# Side-chain changes in a nanobody designed against a DUF4288 domain-containing protein

Target, a DUF4288 domain-containing protein from Rhodospirillales: MTEFEVAVYNADVRACVADQRRHRDLSDDWADIHYIEIEADSEAQALDKAQRRYPDRRGYVIEAVTEVRAD

Starting nanobody, numbered sequentially along the chain: QVQLQESGGGLVQAGGSLRLSCAASGRDPSINAMGWFRQAPGKEREFVAAIFRKSGRTYDADSVKGRFAISRDNAKNTVYLQMNSLKPEDTAVYYCAAAPYISKGSGSLENAYWGQGTQVTVSS

Predicted complex (target, then binder):
Amino acid sequence: MTEFEVAVYNADVRACVADQRRHRDLSDDWADIHYIEIEADSEAQALDKAQRRYPDRRGYVIEAVTEVRAD
Amino acid sequence: QVQLQESGGGLVQAGGSLRLSCAASGRDPSINAMGWFRQAPGKEREFVAAIFRKSGRTYDADSVKGRFAISRDNAKNTVYLQMNSLKPEDTAVYYCAAAPYISKGSGSLENAYWGQGTQVTVSS
Repeated sequence: MTEFEVAVYNADVRACVADQRRHRDLSDDWADIHYIEIEADSEAQALDKAQRRYPDRRGYVIEAVTEVRAD
Repeated sequence: QVQLQESGGGLVQAGGSLRLSCAASGRDPSINAMGWFRQAPGKEREFVAAIFRKSGRTYDADSVKGRFAISRDNAKNTVYLQMNSLKPEDTAVYYCAAAPYISKGSGSLENAYWGQGTQVTVSS
């Protein structure tokens, strides 16, 4: 298994911040990219795991999935 | 539950160096990131540097590029911030944080553990 960097933000929060409103459930910082690290056997598996944790139906957008090389 | 203990702060002349340490104790399986934020008087807390414990991948704020380096020792559950070429504008309270993710654009992190802070003062 390999570590993958996932870049994710929340588009609903980003829209709220642009309109000077607060998101109902999430803080304003979710308008910015968050990096998480997911262990997976492939990019496709990493994306699948990321989508389960940060589902698009809740406003999350996975912007990138990148394999992380040790060193 | 994770507890963070910072050390290594102090007074140093401009151009000097300091190394900060942050030892983590306790467990939270969701925590893979550790890093440093700083807050100067009258300013908002800002991101400095962070590292993922598993991969060792690092992230730095532009303001510290080439001068600060974050590293880890997983056997000791400790992260280090090597601060070189220090400037008076680096004067701040430095906070260690542990979190499930890294975010460079914010002075706060949801679901993060925070240390008490350590003062770094750089005299001209």

All structures and binding outcomes below were estimated by computation, and none was measured.

## CDR3 along the target's strand and loops

Step 1 put methionine in place of the binder's Ile102, whose backbone hydrogen-bonded to that of target Tyr35. Applied to the starting design, the first incumbent, this change disfavored predicted binding. Met102 kept the bond and added contact with Tyr35, but binder Arg57 and Tyr59 lost packing against target Glu5 and Tyr35, respectively. The β-branched isoleucine may better support an extended backbone.

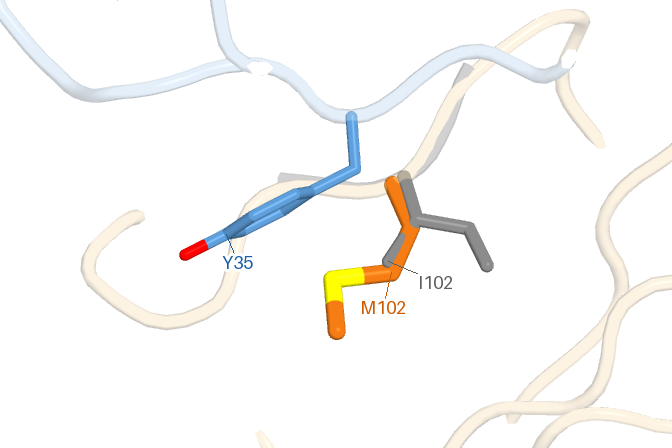
Methionine in place of Ile102 beside Tyr35, with the old side chain gray, the new one orange and target residues blue. These views use one predicted model apiece and draw its polar contacts as dashes; the text counts only contacts that most of the models share.

Step 2 tested tyrosine in place of binder Ser108, which grazed target Asp29. Predicted binding was about on par with the incumbent's, and serine stayed. The ring lay against target Ser27 and Asp29, polar residues that probably offered little hydrophobic surface to bury.

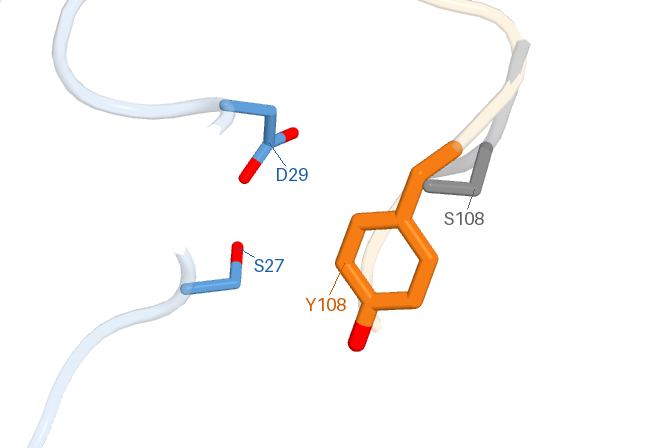
Tyrosine in place of Ser108, with target Ser27 and Asp29.

Step 3 introduced leucine in place of Ile102, the binder's backbone partner for target Tyr35. The variant was predicted to bind far less readily, and no reliable complex emerged. Leucine is similarly hydrophobic but, like methionine, lacks the β-branch, suggesting that shape mattered.

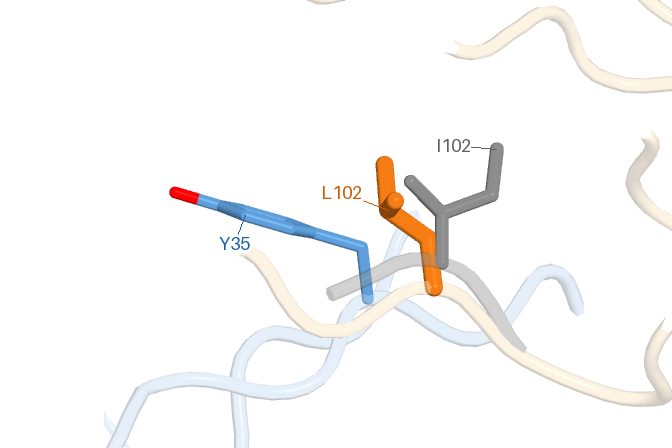
Leucine in place of Ile102, with target Tyr35.

Step 4 combined alanine in place of binder Gly105, which skimmed target Asp32, with histidine in place of Glu110, which hydrogen-bonded to target Ser27 but lay near Asp29. The predicted affinity exceeded the incumbent's, and both changes were kept. Ala105 rested against Asp32, while His110 only brushed Ser27 and Asp29. Either the added methyl group or relief of repulsion between acids could have helped.

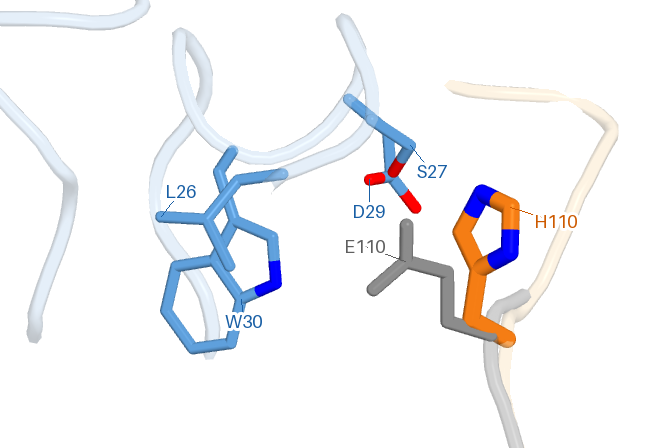
Histidine in place of Glu110, with target Leu26, Ser27, Asp29 and Trp30.

Step 5 placed asparagine in place of binder Tyr101, which now lay against target His34 and Ile36. Modelled binding was impaired, so tyrosine remained. Asn101 retained both contacts and hydrogen-bonded to His34, while binder Ser55 lost contact with target Val68. The new bond perhaps did not repay the lost nonpolar surface.

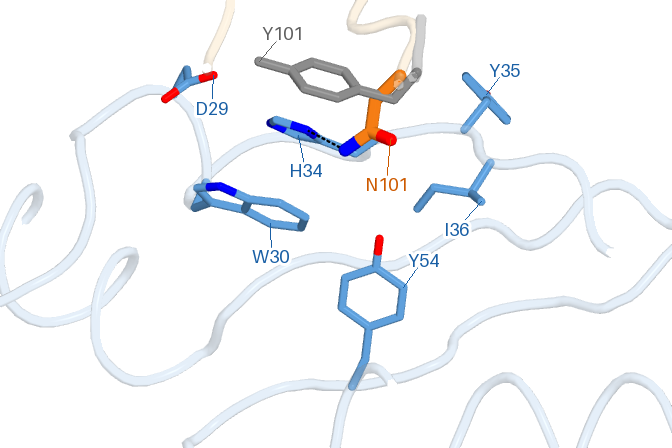
Asparagine in place of Tyr101, with target residues including Trp30, His34 and Ile36.

## The strand from Tyr35 to Glu37 and its surroundings

Step 6 tried aspartate in place of binder Phe52, whose ring covered target Tyr35, Ile36 and Glu37. The predicted grip loosened greatly, and the variant could not be placed dependably on the target. The change removed a broad nonpolar surface and would presumably have set one acid beside another.

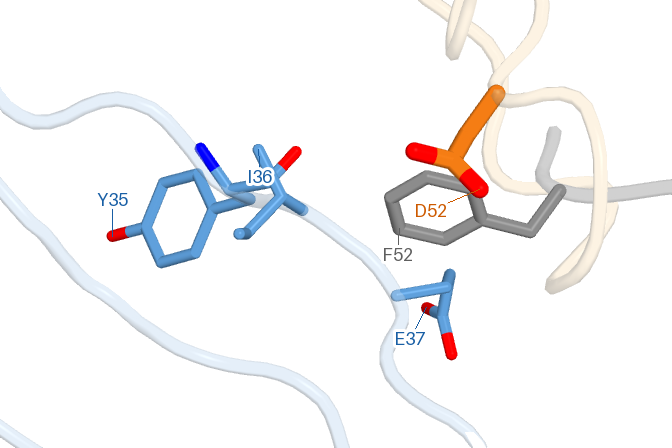
Aspartate in place of Phe52, with target Tyr35, Ile36 and Glu37.

Step 7 made three binder changes: aspartate in place of Asn32, threonine in place of Tyr101 and arginine in place of Leu109. The old residues had, respectively, hydrogen-bonded to target Glu37, contacted His34 and Ile36, and grazed Asp29. Together the changes favored predicted binding and entered the incumbent.

Thr101 hydrogen-bonded to target His34 and nestled against it, Ile36 and Trp30. Binder Asp32 had no persistent partner, and Arg109 skimmed target Ser27 and Asp29. Binder Ser55 lost packing against target Glu3 and Val68, as did Arg57 against Glu5. Threonine's methyl group may have offered a fit that asparagine lacked, although no change was isolated.

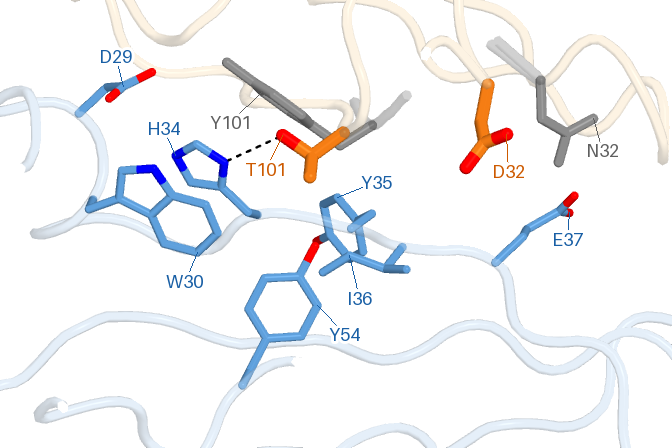
Threonine in place of Tyr101 and aspartate in place of Asn32, with target residues including Trp30, His34, Ile36 and Glu37.

Step 8 set arginine in place of binder Phe52, over target Tyr35, Ile36 and Glu37. Computed binding was far worse than the incumbent's, with no trustworthy binding arrangement. Since both charges fared badly, the site probably needed the ring more than a partner for Glu37.

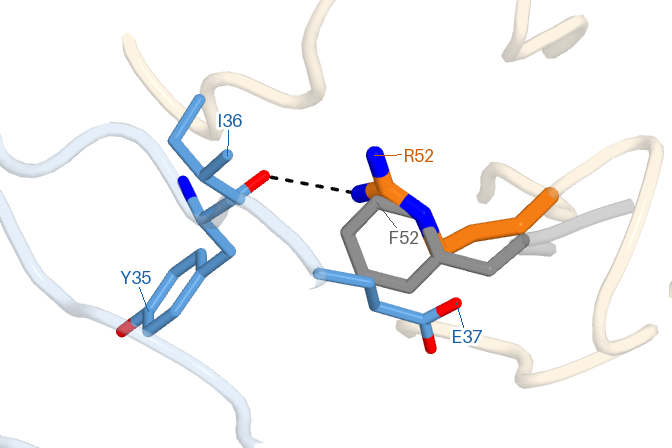
Arginine in place of Phe52, with target Tyr35, Ile36 and Glu37.

## CDR2 and CDR3 across the acidic face

Step 9 combined histidine in place of Arg57, glycine in place of Ser103 and arginine in place of His110. Binder Arg57 had formed a salt bridge with target Glu5 and touched Val68, and Ser103 had leaned on His34. His110 had by then hydrogen-bonded to Asp29 and contacted His34. The variant was predicted to bind less readily and was dropped.

His57 kept only the Val68 contact, Gly103 merely skimmed target Ile33 and His34, and Arg110 touched Ser27 but approached the like-charged target Arg22. Any of these shifts could have contributed.

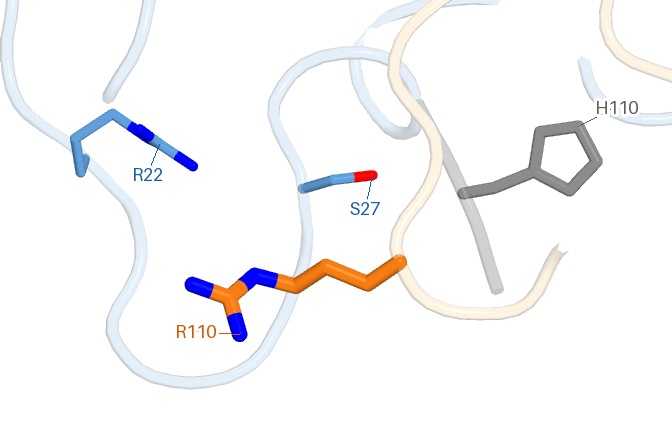
Arginine in place of His110, with target Arg22 and Ser27 and the old binder laid onto the new pose.

Step 10 examined arginine in place of binder Lys54, which formed salt bridges with target Glu3 and Glu39. The computed affinity roughly equaled the incumbent's, so lysine stayed. Arg54 paired with Glu3 alone, suggesting that either positive side chain suited this acidic patch.

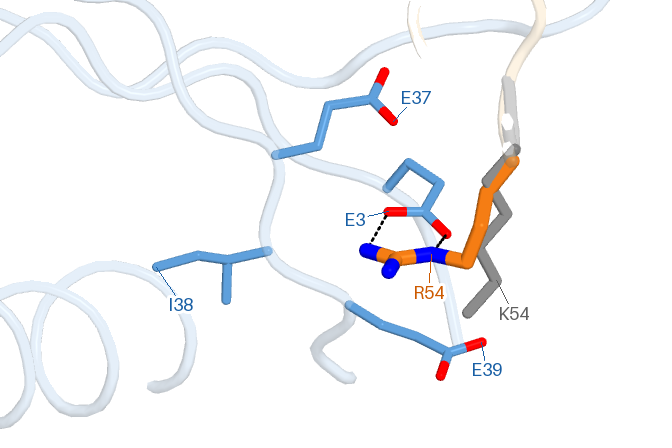
Arginine in place of Lys54, with target Glu3, Glu37, Ile38 and Glu39.

Step 11 put leucine in place of binder Ala99, which had no sustained target contact. Predicted binding was enhanced, and the change was carried forward. Leu99 made no lasting contact either, but binder Arg109 settled against target Asp29 and Arg57 left target Val68. The contacts did not clearly explain the gain, which may have reflected support for CDR3.

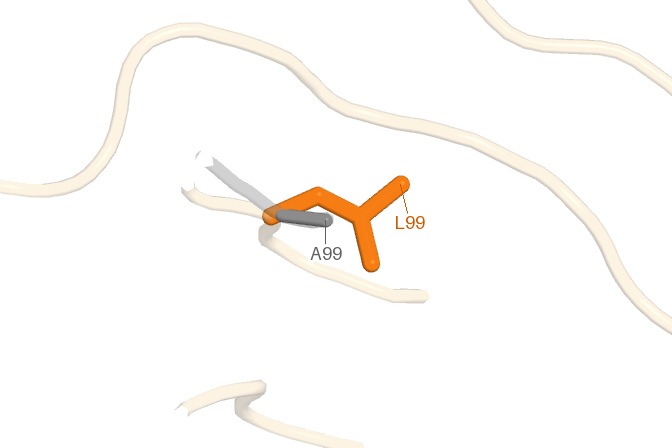
Leucine in place of Ala99, with no target residue near enough to draw.

Step 12 tested valine in place of binder Phe52, which still spanned target Tyr35, Ile36 and Glu37. The modelled grip loosened sharply, and phenylalanine was retained. Val52 reached only Glu37, so hydrophobicity without the ring's breadth appeared insufficient.

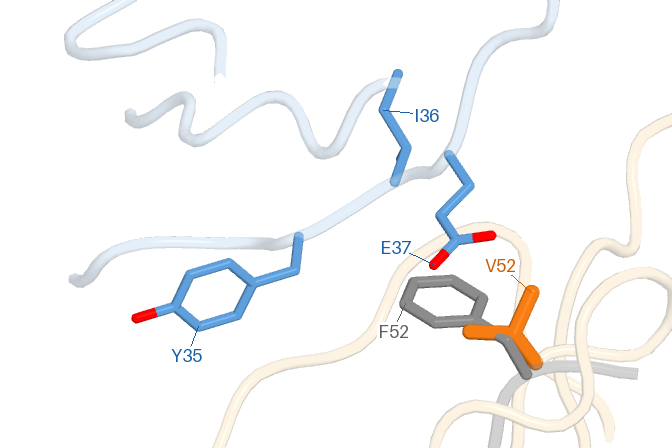
Valine in place of Phe52, with target Tyr35, Ile36 and Glu37.

## CDR3 around the target's His34

Step 13 paired methionine in place of Thr101 with phenylalanine in place of Ile102. Binder Thr101 had contacted target Trp30, Ile36 and His34, hydrogen-bonding to the last, while Ile102 had bonded to the Tyr35 backbone. The pair strongly disfavored predicted binding and left the complex unresolved. Losing two β-branched residues may have disrupted the backbone pairing, though their effects were not separated.

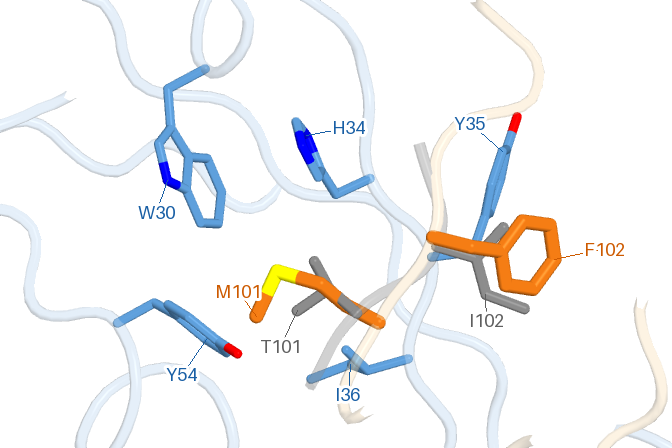
Methionine in place of Thr101 and phenylalanine in place of Ile102, with target residues including Trp30, His34, Tyr35 and Ile36.

Step 14 brought asparagine in place of Asp32, aspartate in place of Ser103 and proline in place of Ala105. These binder residues had, respectively, grazed target Arg53, contacted His34, and rested against target Asp29 and Asp32. Predicted binding fell far below the incumbent's, and no credible placement was found. An added acid near the target's aspartates and proline's backbone restriction were plausible causes, but neither was tested alone.

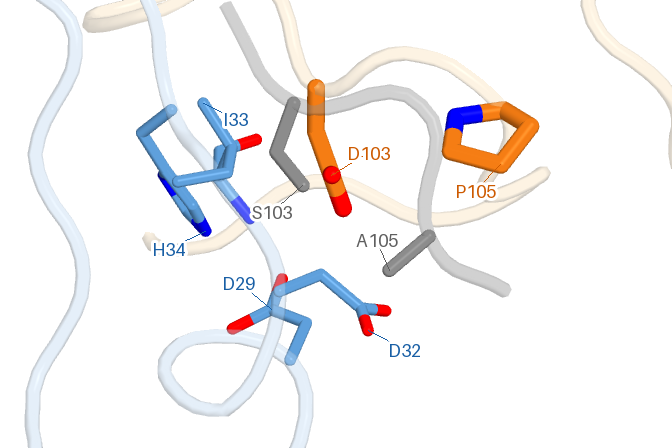
Aspartate in place of Ser103 and proline in place of Ala105, with target Asp29, Asp32, Ile33 and His34.

Step 15 introduced arginine in place of binder Ser106, which had no regular target partner. The variant was predicted to bind more readily and became the incumbent. Arg106 also lacked a stable contact, so direct interactions did not explain the result. Longer-range attraction to the acidic target was one possibility.

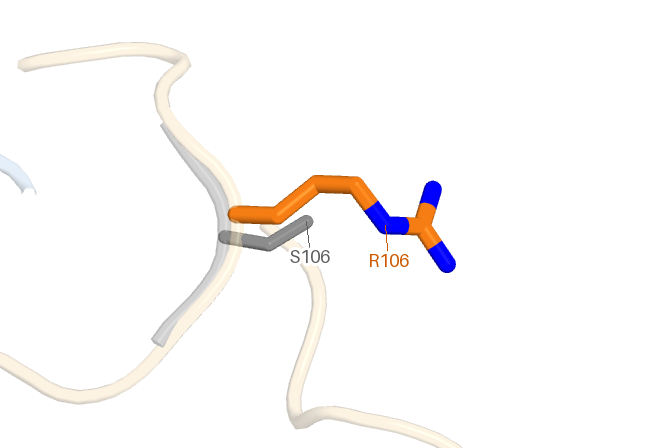
Arginine in place of Ser106, with no target residue within drawing range.

## CDR2 at the target's Glu5

Step 16 tried tyrosine in place of binder Arg57, the salt-bridge partner of target Glu5. The predicted affinity trailed the incumbent's by a wide margin, and the binder's position became uncertain. As with histidine earlier, the loss of a long, positive side chain was a likely factor.

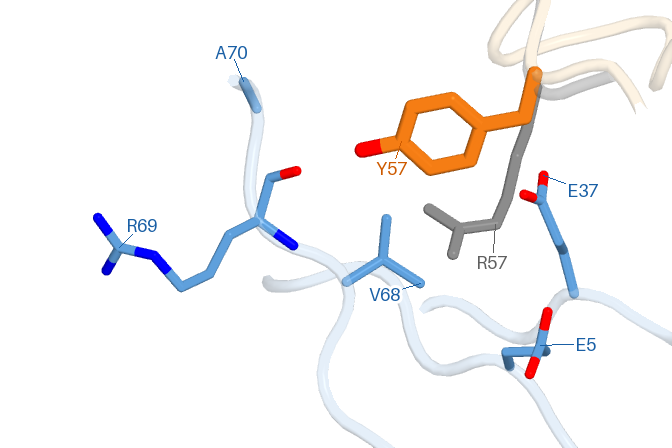
Tyrosine in place of Arg57, laid onto the earlier design's pose, with target residues including Glu5, Glu37 and Val68.

Step 17 used arginine in place of binder Tyr59, which hydrogen-bonded to target Glu5 and lay against Tyr35. Computed binding was impaired, and tyrosine was kept. Arg59 formed a salt bridge with Glu5 and still touched Tyr35, while binder Arg57 gained a bridge to target Glu37. The extra ion pairs perhaps failed to compensate for the ring's fit.

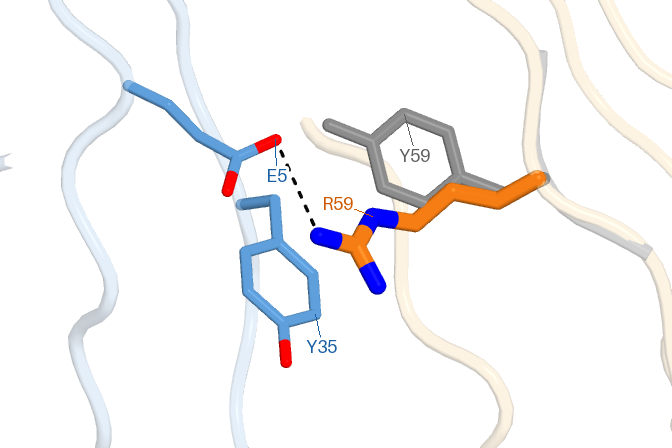
Arginine in place of Tyr59, with target Glu5 and Tyr35.

## The interface as a whole

The best design, from step 15, carried the changes of steps 4, 7, 11 and 15. Its interface was modelled with confidence, and its predicted binding far surpassed that of the starting nanobody.

Final sequence: QVQLQESGGGLVQAGGSLRLSCAASGRDPSIDAMGWFRQAPGKEREFVAAIFRKSGRTYDADSVKGRFAISRDNAKNTVYLQMNSLKPEDTAVYYCAALPTISKARGSRHNAYWGQGTQVTVSS

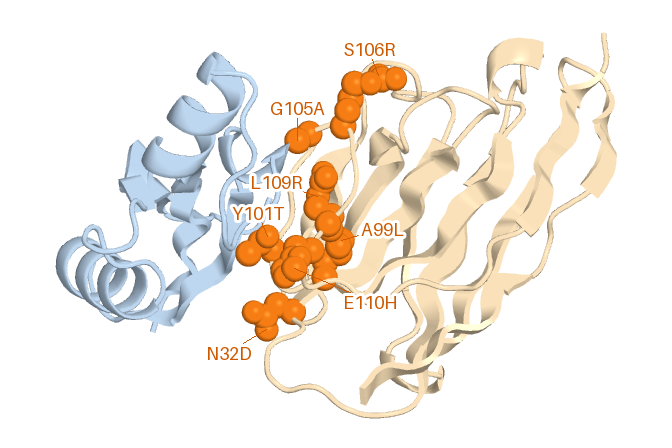
The final complex, with the target pale blue, the binder pale orange and side chains differing from the start shown as orange spheres.

The predictions favored a binder anchored on the target strand from His34 to Glu37. Binder position 52 needed a broad nonpolar ring, and position 102 did best with β-branched isoleucine, paired with the Tyr35 backbone. Alongside them, Thr101 fitted against target Trp30, His34 and Ile36, Ser103 hydrogen-bonded to the Ile33 backbone, and Ser55 bonded to Glu37.

Around this core, the models favored complementary charges: binder Arg57 with target Glu5, supported by Tyr59; lysine or arginine at 54 near target Glu3 and Glu39; and binder Asp32 with target Arg53. Binder Ala105, Arg109 and His110 lined the target's Ser27 to Asp32 stretch, although these three, Asp32 and Thr101 were adopted only in combinations. Leu99 and Arg106 each helped without steady contact.

The predictions argued against small or charged residues at 52, replacing Ile102, removing the charge at 57, asparagine at 101 and arginine at 59. More tentatively, they discouraged acids in CDR3 near the target's aspartates. Added contacts alone did not ensure better predicted binding.